# A minibinder against an archaeal cofactor biosynthesis protein

An arginine, set in a loop just after a glycine, marks this binding site, with a phenylalanine and a run of glycines nearby. The target is an archaeal dinitrogenase iron-molybdenum cofactor biosynthesis domain-containing protein, possibly just one domain of it. Every structure and binding outcome here is computed, not measured.

Target sequence: MAKLAIPSTSGDGLNGQVDFRFGRAMFFTFVTIDDGKVKDVTIASNTASDAMGGAGPQAVQFVLDHGADVIFVVQVGPNAVSALNASGAKVLTKPDTSNPPFTVKQIVDEYIAEKLVPVSDANVSSHAGMHHRNRFGQDG

Starting binder, 75 residues: GLSVEELKDEIYRFLYRYAPPDDDDEPLKEMPPAAEIRAFLSALRELAESGEAEPAYLRNMGRAARRFARILRQQ

Predicted starting complex, target first:
């Protein structure tokens, strides 16, 4: 059993769209999955989104306070990366985000199918263009 | 014109390409051309004037819009 936190642009649960932002995401959708099946879906308005600064680290704390075991991200800034690493939380991403937007249901289905990858492994091609890009490969 | 959904999609795609993902004071991913900034601001204004977007959505996107409006003025 795992609770997955997915940044979303609306409160529409599995039908909602994924937000590419993490700290400034409008909502987080929390999906509890047990034995490959969705058991619960809850939505929370992201209080970090209104922060004057430090939204990334605040959003990390927000989702952990809501009991997330796994955090899904599309893009993250350096302060959020630092906070995620310090928390020790399991952080997953989608290997190919070139065609946004995605639904929360798509991410849940990919999680169950074990197609999501650890953020530490995603787009680490930053080492191929080393020292001029962050490790997420956002600037390809 | 564009539907509410189409306006929101246009706004999302602009922010996805150019805006930092977490904090408004982080560097832009890429400097957008002035024409694309104008299109983004126009889409947000049109959506706001439609009365069909929630105030929280407009407040959230308005935060990003202020930065890009400032960039446009400085050019």
């Amino acid at each position: 059993m795992a609770k997955l936190a997915i940044p979303s642009t609306s409160g529409d649960g599995l039908n909602g769209q994924v937000d590419f932002r993490f700290g400034r995401a409008m909502f987080f959708t929390f999906v509890t999955i047990d034995d490959g099946k969705v058991k619960d879906v809850t939505i929370a308005s992201n209080t970090a989104s209104d922060a004057m600064g430090g939204a990334g680290p605040q959003a990390v704390q927000f989702v952990l306070d809501h009991g997330a075991d796994v955090i899904f991200v599309v893009q993250v800034g350096p302060n959020a990366v630092s906070a995620l690493n310090a928390s020790g939380a399991k952080v997953l991403t989608k290997p190919d985000t070139s065609n946004p937007p995605f639904t929360v249901k798509q991410i849940v289905d990919e999680y169950i199918a074990e197609k999501l990858v650890p953020v530490s492994d995603a787009n680490v091609s930053s080492h191929a263009g080393m020292h001029h890009r962050n490790r997420f490969g956002q600037d390809g | 014109g564009l539907s509410v959904e189409e306006l929101k999609d246009e706004i999302y795609r602009f922010l996805y390409r150019y805006a930092p993902p977490d904090d408004d004071d982080e560097p832009l991913k890429e400097m957008p051309p002035a024409a694309e900034i104008r299109a983004f601001l126009s889409a947000l204004r049109e959506l706001a004037e439609s009365g069909e977007a929630e105030p929280a959505y407009l407040r959230n996107m308005g935060r990003a819009a202020r930065r890009f409006a400032r960039i446009l003025r400085q050019q």

The binder's first helix lays Tyr12, Leu15 and Tyr16 against target Phe20. An acidic loop follows, approaching target Arg24 and the glycines, while the third helix covers target Met26. Each mutant is compared with the baseline, the best design so far.

## Around target Arg24

The predicted effect of N60E on binding is negative. Binder Asn60, in the third helix, hydrogen-bonds to target Arg21 and the Arg24 backbone and packs on Met26. Glutamate forms a salt bridge with Arg21 and rests on Arg24, but loses the backbone bond and the Met26 contact. The likely reason is that an amide can donate hydrogen bonds, whereas a carboxylate only accepts them.

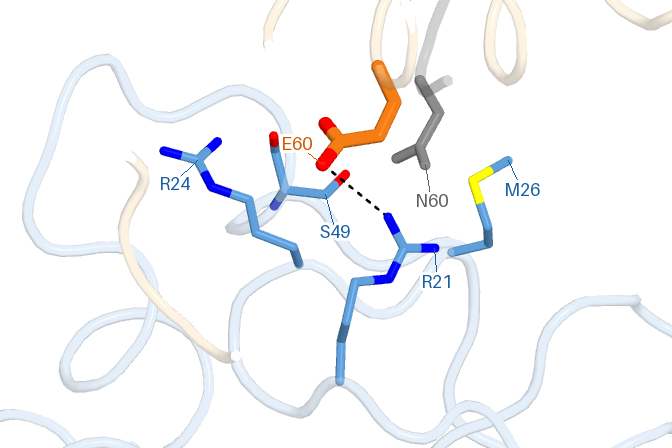
N60E beside target Arg21, Arg24 and Met26, with the old side chain gray, the new one orange and target residues blue. In every panel, a dashed line is a polar contact in that particular model; a bond that most other predictions lack is treated as absent in the text.

With D22E, modelled binding drops. Binder Asp22, in the loop, hydrogen-bonds to the backbones of target Gly23 and Gly77. Glutamate keeps the Gly77 bond but loses Gly23 and packs toward Ala80, while neighbouring binder Asp23 loses its bonds to the target backbone. The extra carbon probably puts the loop out of register.

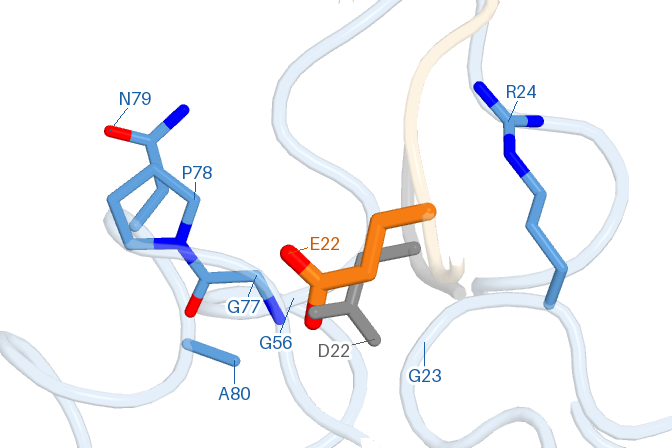
D22E near target Gly23, Arg24, Gly77 and Ala80.

Swapping in D22N is also expected to weaken binding. Asparagine keeps the target Gly23 bond but loses the Gly77 bond and the packing on Gly23, Gly56 and Val76. Together, these mutants suggest that both the length and the charge of aspartate matter, so Asp22 stays.

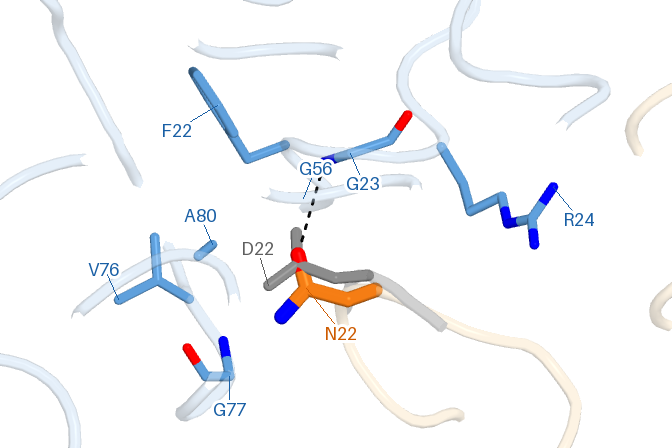
D22N near target Gly23, Gly56, Val76 and Gly77.

## The third helix and target Met26

In the Y57E mutant, predicted recognition of the target is better. Both tyrosine and glutamate pack on target Met26, so the local contact does not explain the gain. The whole pose shifts, however. Binder Tyr12 leaves target Val18 and Phe20, while Tyr16 gains hydrogen bonds to Asp19 and the Phe20 backbone. This new seating may be the benefit, and Y57E joins the baseline.

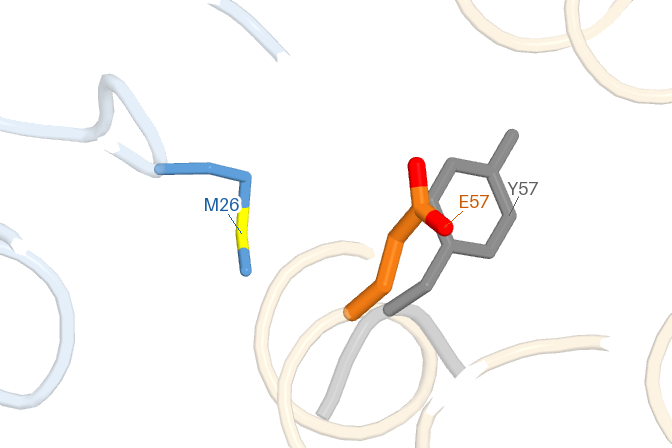
Y57E beside target Met26.

The E57S mutant is dropped, with far worse predicted binding. Serine hardly reaches target Met26, and the pose moves again: binder Tyr12 returns to Val18 and Phe20, and Tyr16 loses its new bonds. Simply being smaller than tyrosine is not enough, so glutamate's combination of reach and charge may be what counts.

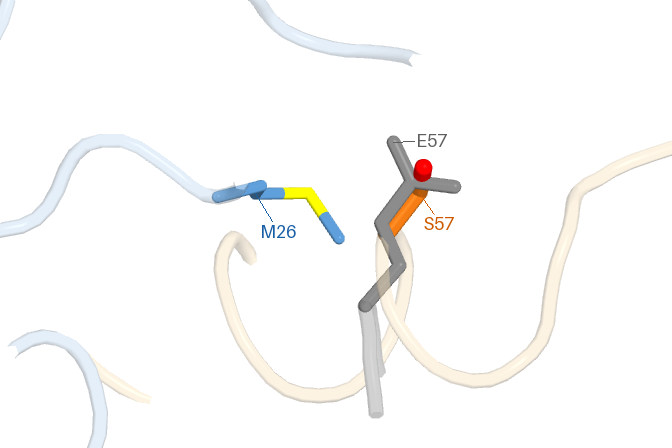
E57S beside target Met26.

Next comes R63P, which greatly diminishes modelled binding. Binder Arg63 sits close to target Arg24, a pairing of like charges that might look worth removing. Proline makes no lasting contact, the pose shifts, and binder Tyr16 loses Asp19. Lacking a backbone amide hydrogen, proline probably distorts the helix, so this mutant says little about charge.

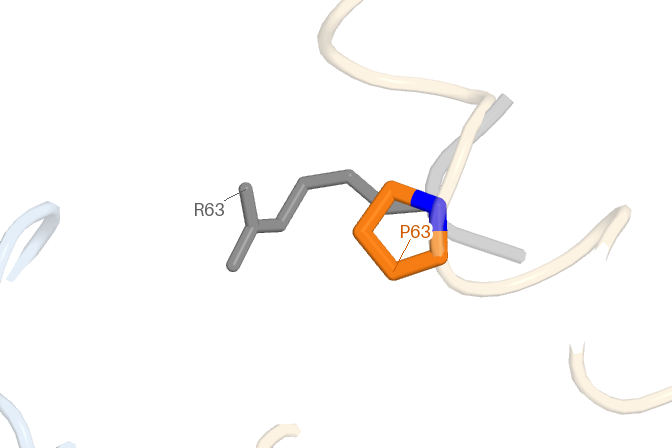
R63P, with the old binder laid onto the new pose and no target residue close enough to draw.

## The loop and the target's glycines

The computed effect of D23G is strongly negative. Binder Asp23 hydrogen-bonds to the backbones of target Gly54 and Ala55, at the start of a helix, where exposed amide groups typically welcome a carboxylate. Glycine cannot supply one and only grazes Arg24. Binder Asp22 also loses its backbone bond to Arg24, suggesting a looser loop.

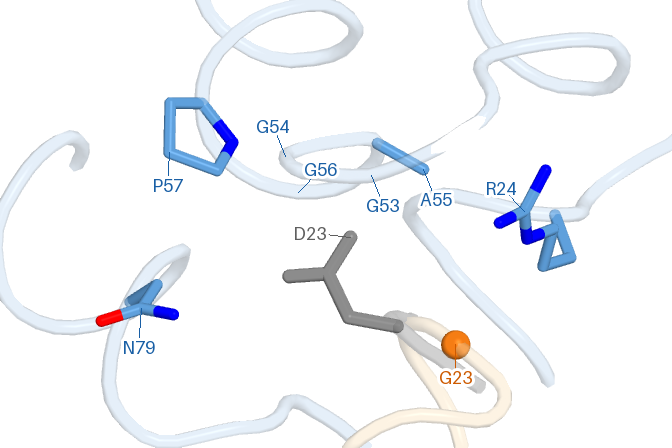
D23G near target Arg24, Gly54 and Ala55.

With D23P, predicted binding falls steeply. No reliable pose emerges, so there are no new contacts to interpret. Flexible glycine and rigid proline both fare badly, which points to the missing aspartate side chain as the shared cause.

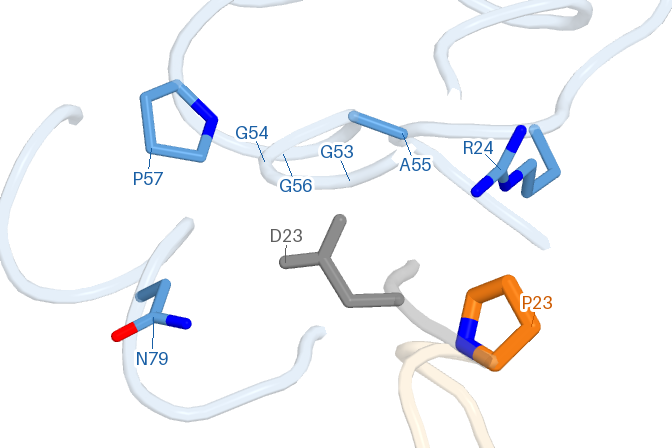
D23P near target Arg24, Gly54 and Ala55.

Swapping in E26M is expected to give a weaker binder. Glu26, further along the binder loop, packs on target Pro78. Methionine is more hydrophobic but finds no stable partner, and binder Asp23 loses its bond to Ala55. The disturbance to the loop may matter more than the Pro78 contact itself.

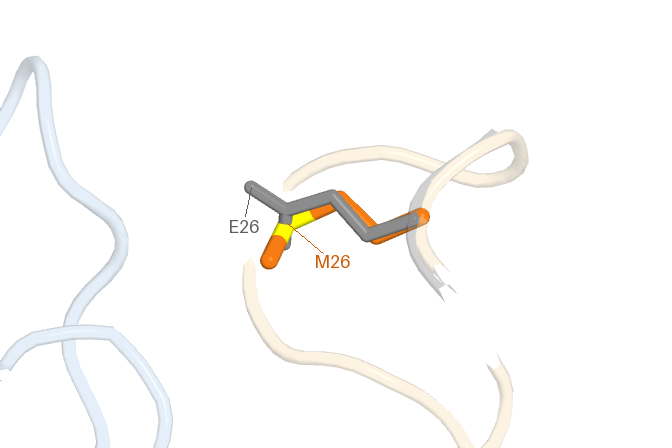
E26M, with the old binder laid onto the new pose and no target residue close enough to draw.

In the P21Y mutant, modelled recognition improves. Binder Pro21 packs on target Gln75 and Val76, and tyrosine extends that contact to Gly77. A flat ring plausibly suits the backbone that glycine leaves exposed. Binder Asp23 gains a salt bridge with Arg24 as binder Asp24 loses one, and Lys29 now packs on Gln75. Asp22 gives up its Gly77 bond and Glu26 leaves Pro78, so neither contact appears indispensable. The baseline now carries Y57E and P21Y.

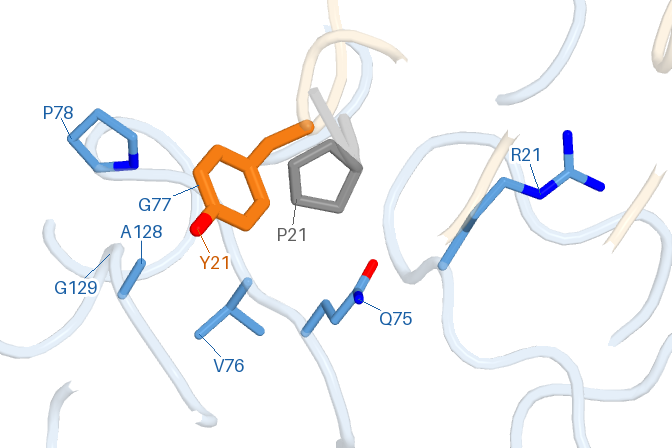
P21Y beside target Gln75, Val76 and Gly77.

## The third helix opposite target Arg24

The R63E mutant is set aside, since its predicted binding is far poorer. In this baseline, binder Arg63 packs on target Arg24 despite their like charges. Reversing the charge looks attractive but yields no trustworthy pose, leaving the cause uncertain. Target Asp50 is also nearby and could repel glutamate. With proline faring badly too, arginine may fit this mixed-charge patch better than it first appears.

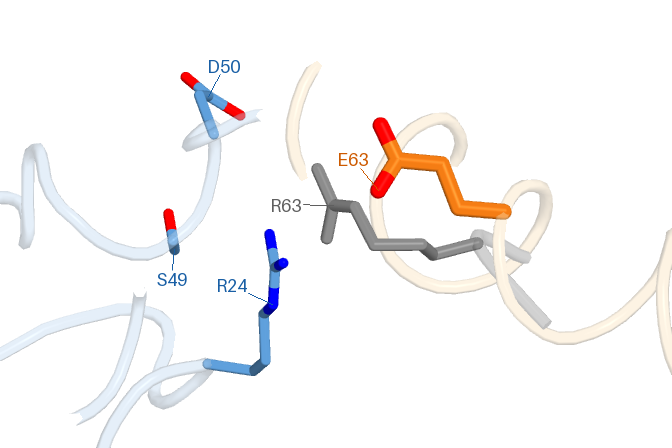
R63E laid onto the earlier design's pose, near target Arg24, Ser49 and Asp50.

## Around target Phe20 and Gln75

Here the mutation is Y12E, and computed binding is sharply reduced. Binder Tyr12, in the first helix, packs on target Thr9. Glutamate loses that contact and only brushes Phe20. The pose shifts, and binder Tyr16 trades Asp19 for Gln75 packing and a Thr97 bond. The Tyr12 ring probably helps prop the helix in position.

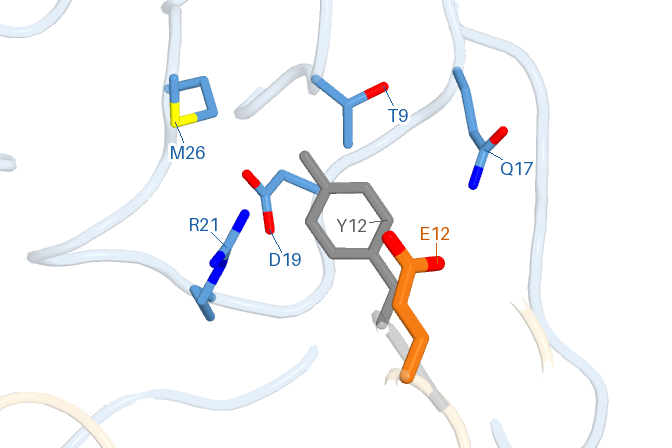
Y12E near target Thr9, Gln17 and Asp19.

The predicted effect of Y16F is strongly negative. Binder Tyr16 hydrogen-bonds to target Asp19 and the Phe20 backbone and packs on Asp19, Phe20 and Arg21. Phenylalanine packs on Phe20 and Gln75 and keeps its own backbone bond to Gln75, but the other bonds vanish. Only a hydroxyl has been removed, so that group appears to anchor the ring.

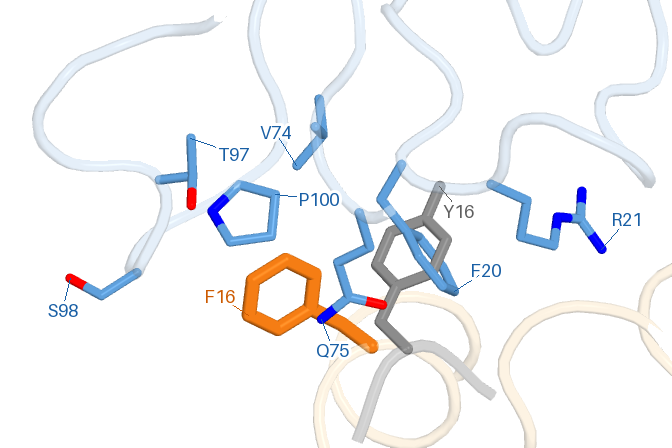
Y16F near target Phe20, Arg21 and Gln75.

With K29L, modelled binding drops sharply. Binder Lys29, in the loop, hydrogen-bonds to target Gln75 and packs against it. Leucine is shorter, has no side-chain donor and makes no consistent contact. Binder Tyr21 also loses Gln75, which suggests that lysine helps hold this corner together.

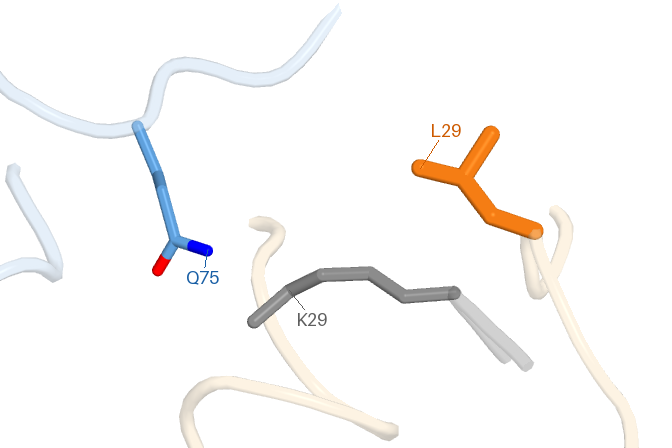
K29L beside target Gln75.

Swapping in Y16L is expected to leave a far weaker binder. Leucine retains only the packing on target Phe20, losing all of tyrosine's hydrogen bonds, including the backbone bond to Gln75. As with phenylalanine, hydrophobic contact alone seems insufficient.

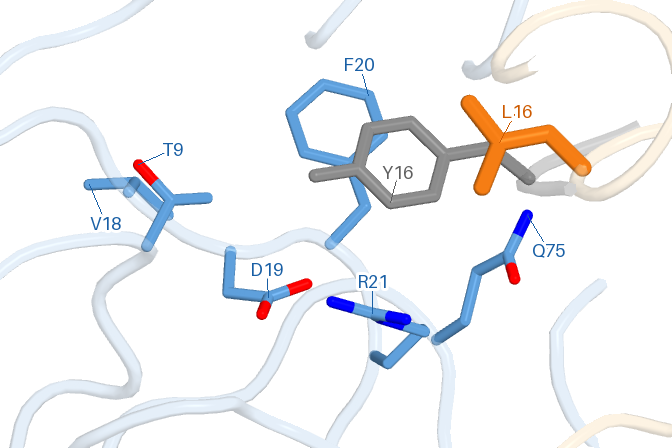
Y16L near target Asp19, Phe20, Arg21 and Gln75.

## The third helix near target Arg21

In the M61Y mutant, predicted recognition is much poorer. Binder Met61 has no regular contact with the target, and tyrosine only skims Arg21. The pose shifts, pulling binder Tyr12 off Thr9 and Tyr16 off Asp19. The bulky ring may disturb how the binder's helices sit, although the contacts do not establish this.

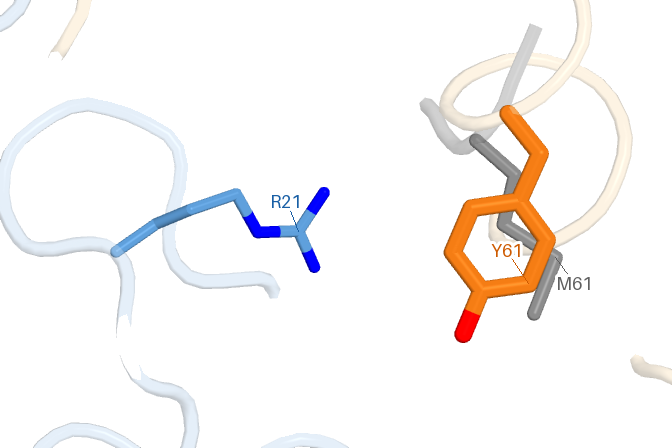
M61Y beside target Arg21.

## The whole interface

The best design carries Y57E and P21Y. It is predicted to bind far better than the starting binder, with a confidently modelled interface.

Final sequence: GLSVEELKDEIYRFLYRYAPYDDDDEPLKEMPPAAEIRAFLSALRELAESGEAEPAELRNMGRAARRFARILRQQ

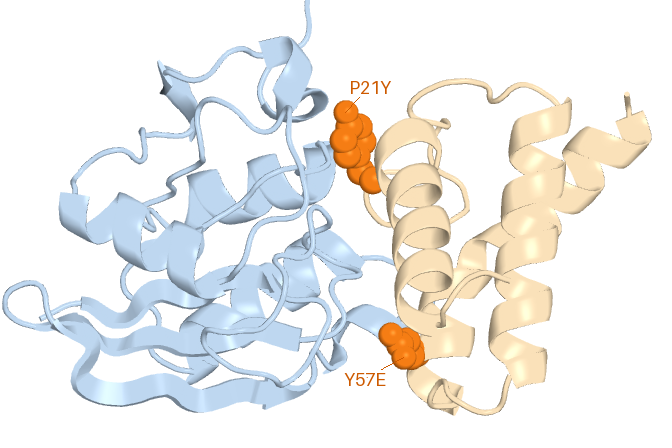
The final complex, with the target pale blue, the binder pale orange and the side chains that differ from the start as orange spheres.

The predictions favor a binder with Tyr16 hydrogen-bonded to target Asp19 and the Phe20 backbone, supported by Tyr12 on Thr9. Several of the poorest mutants lose this seating. In the loop, they favor an aromatic ring at 21 along target Gln75 to Gly77, and a long donor such as Lys29 for Gln75. Short carboxylates suit positions 22 and 23, which bind the target backbone at Gly23, Gly54 and Ala55, with Asp23 also pairing with Arg24.

On the third helix, the models prefer glutamate at 57, an amide at 60 for target Arg21 and the Arg24 backbone, and arginine at 63. Binder Arg59 pairs with target Asp50, though its importance is untested. The predictions argue against proline at 23 or 63, a bulky ring at 61, and hydrophobic replacements at 16, 26 or 29. They also disfavor acids at 60 or 63, however inviting the target's arginines look.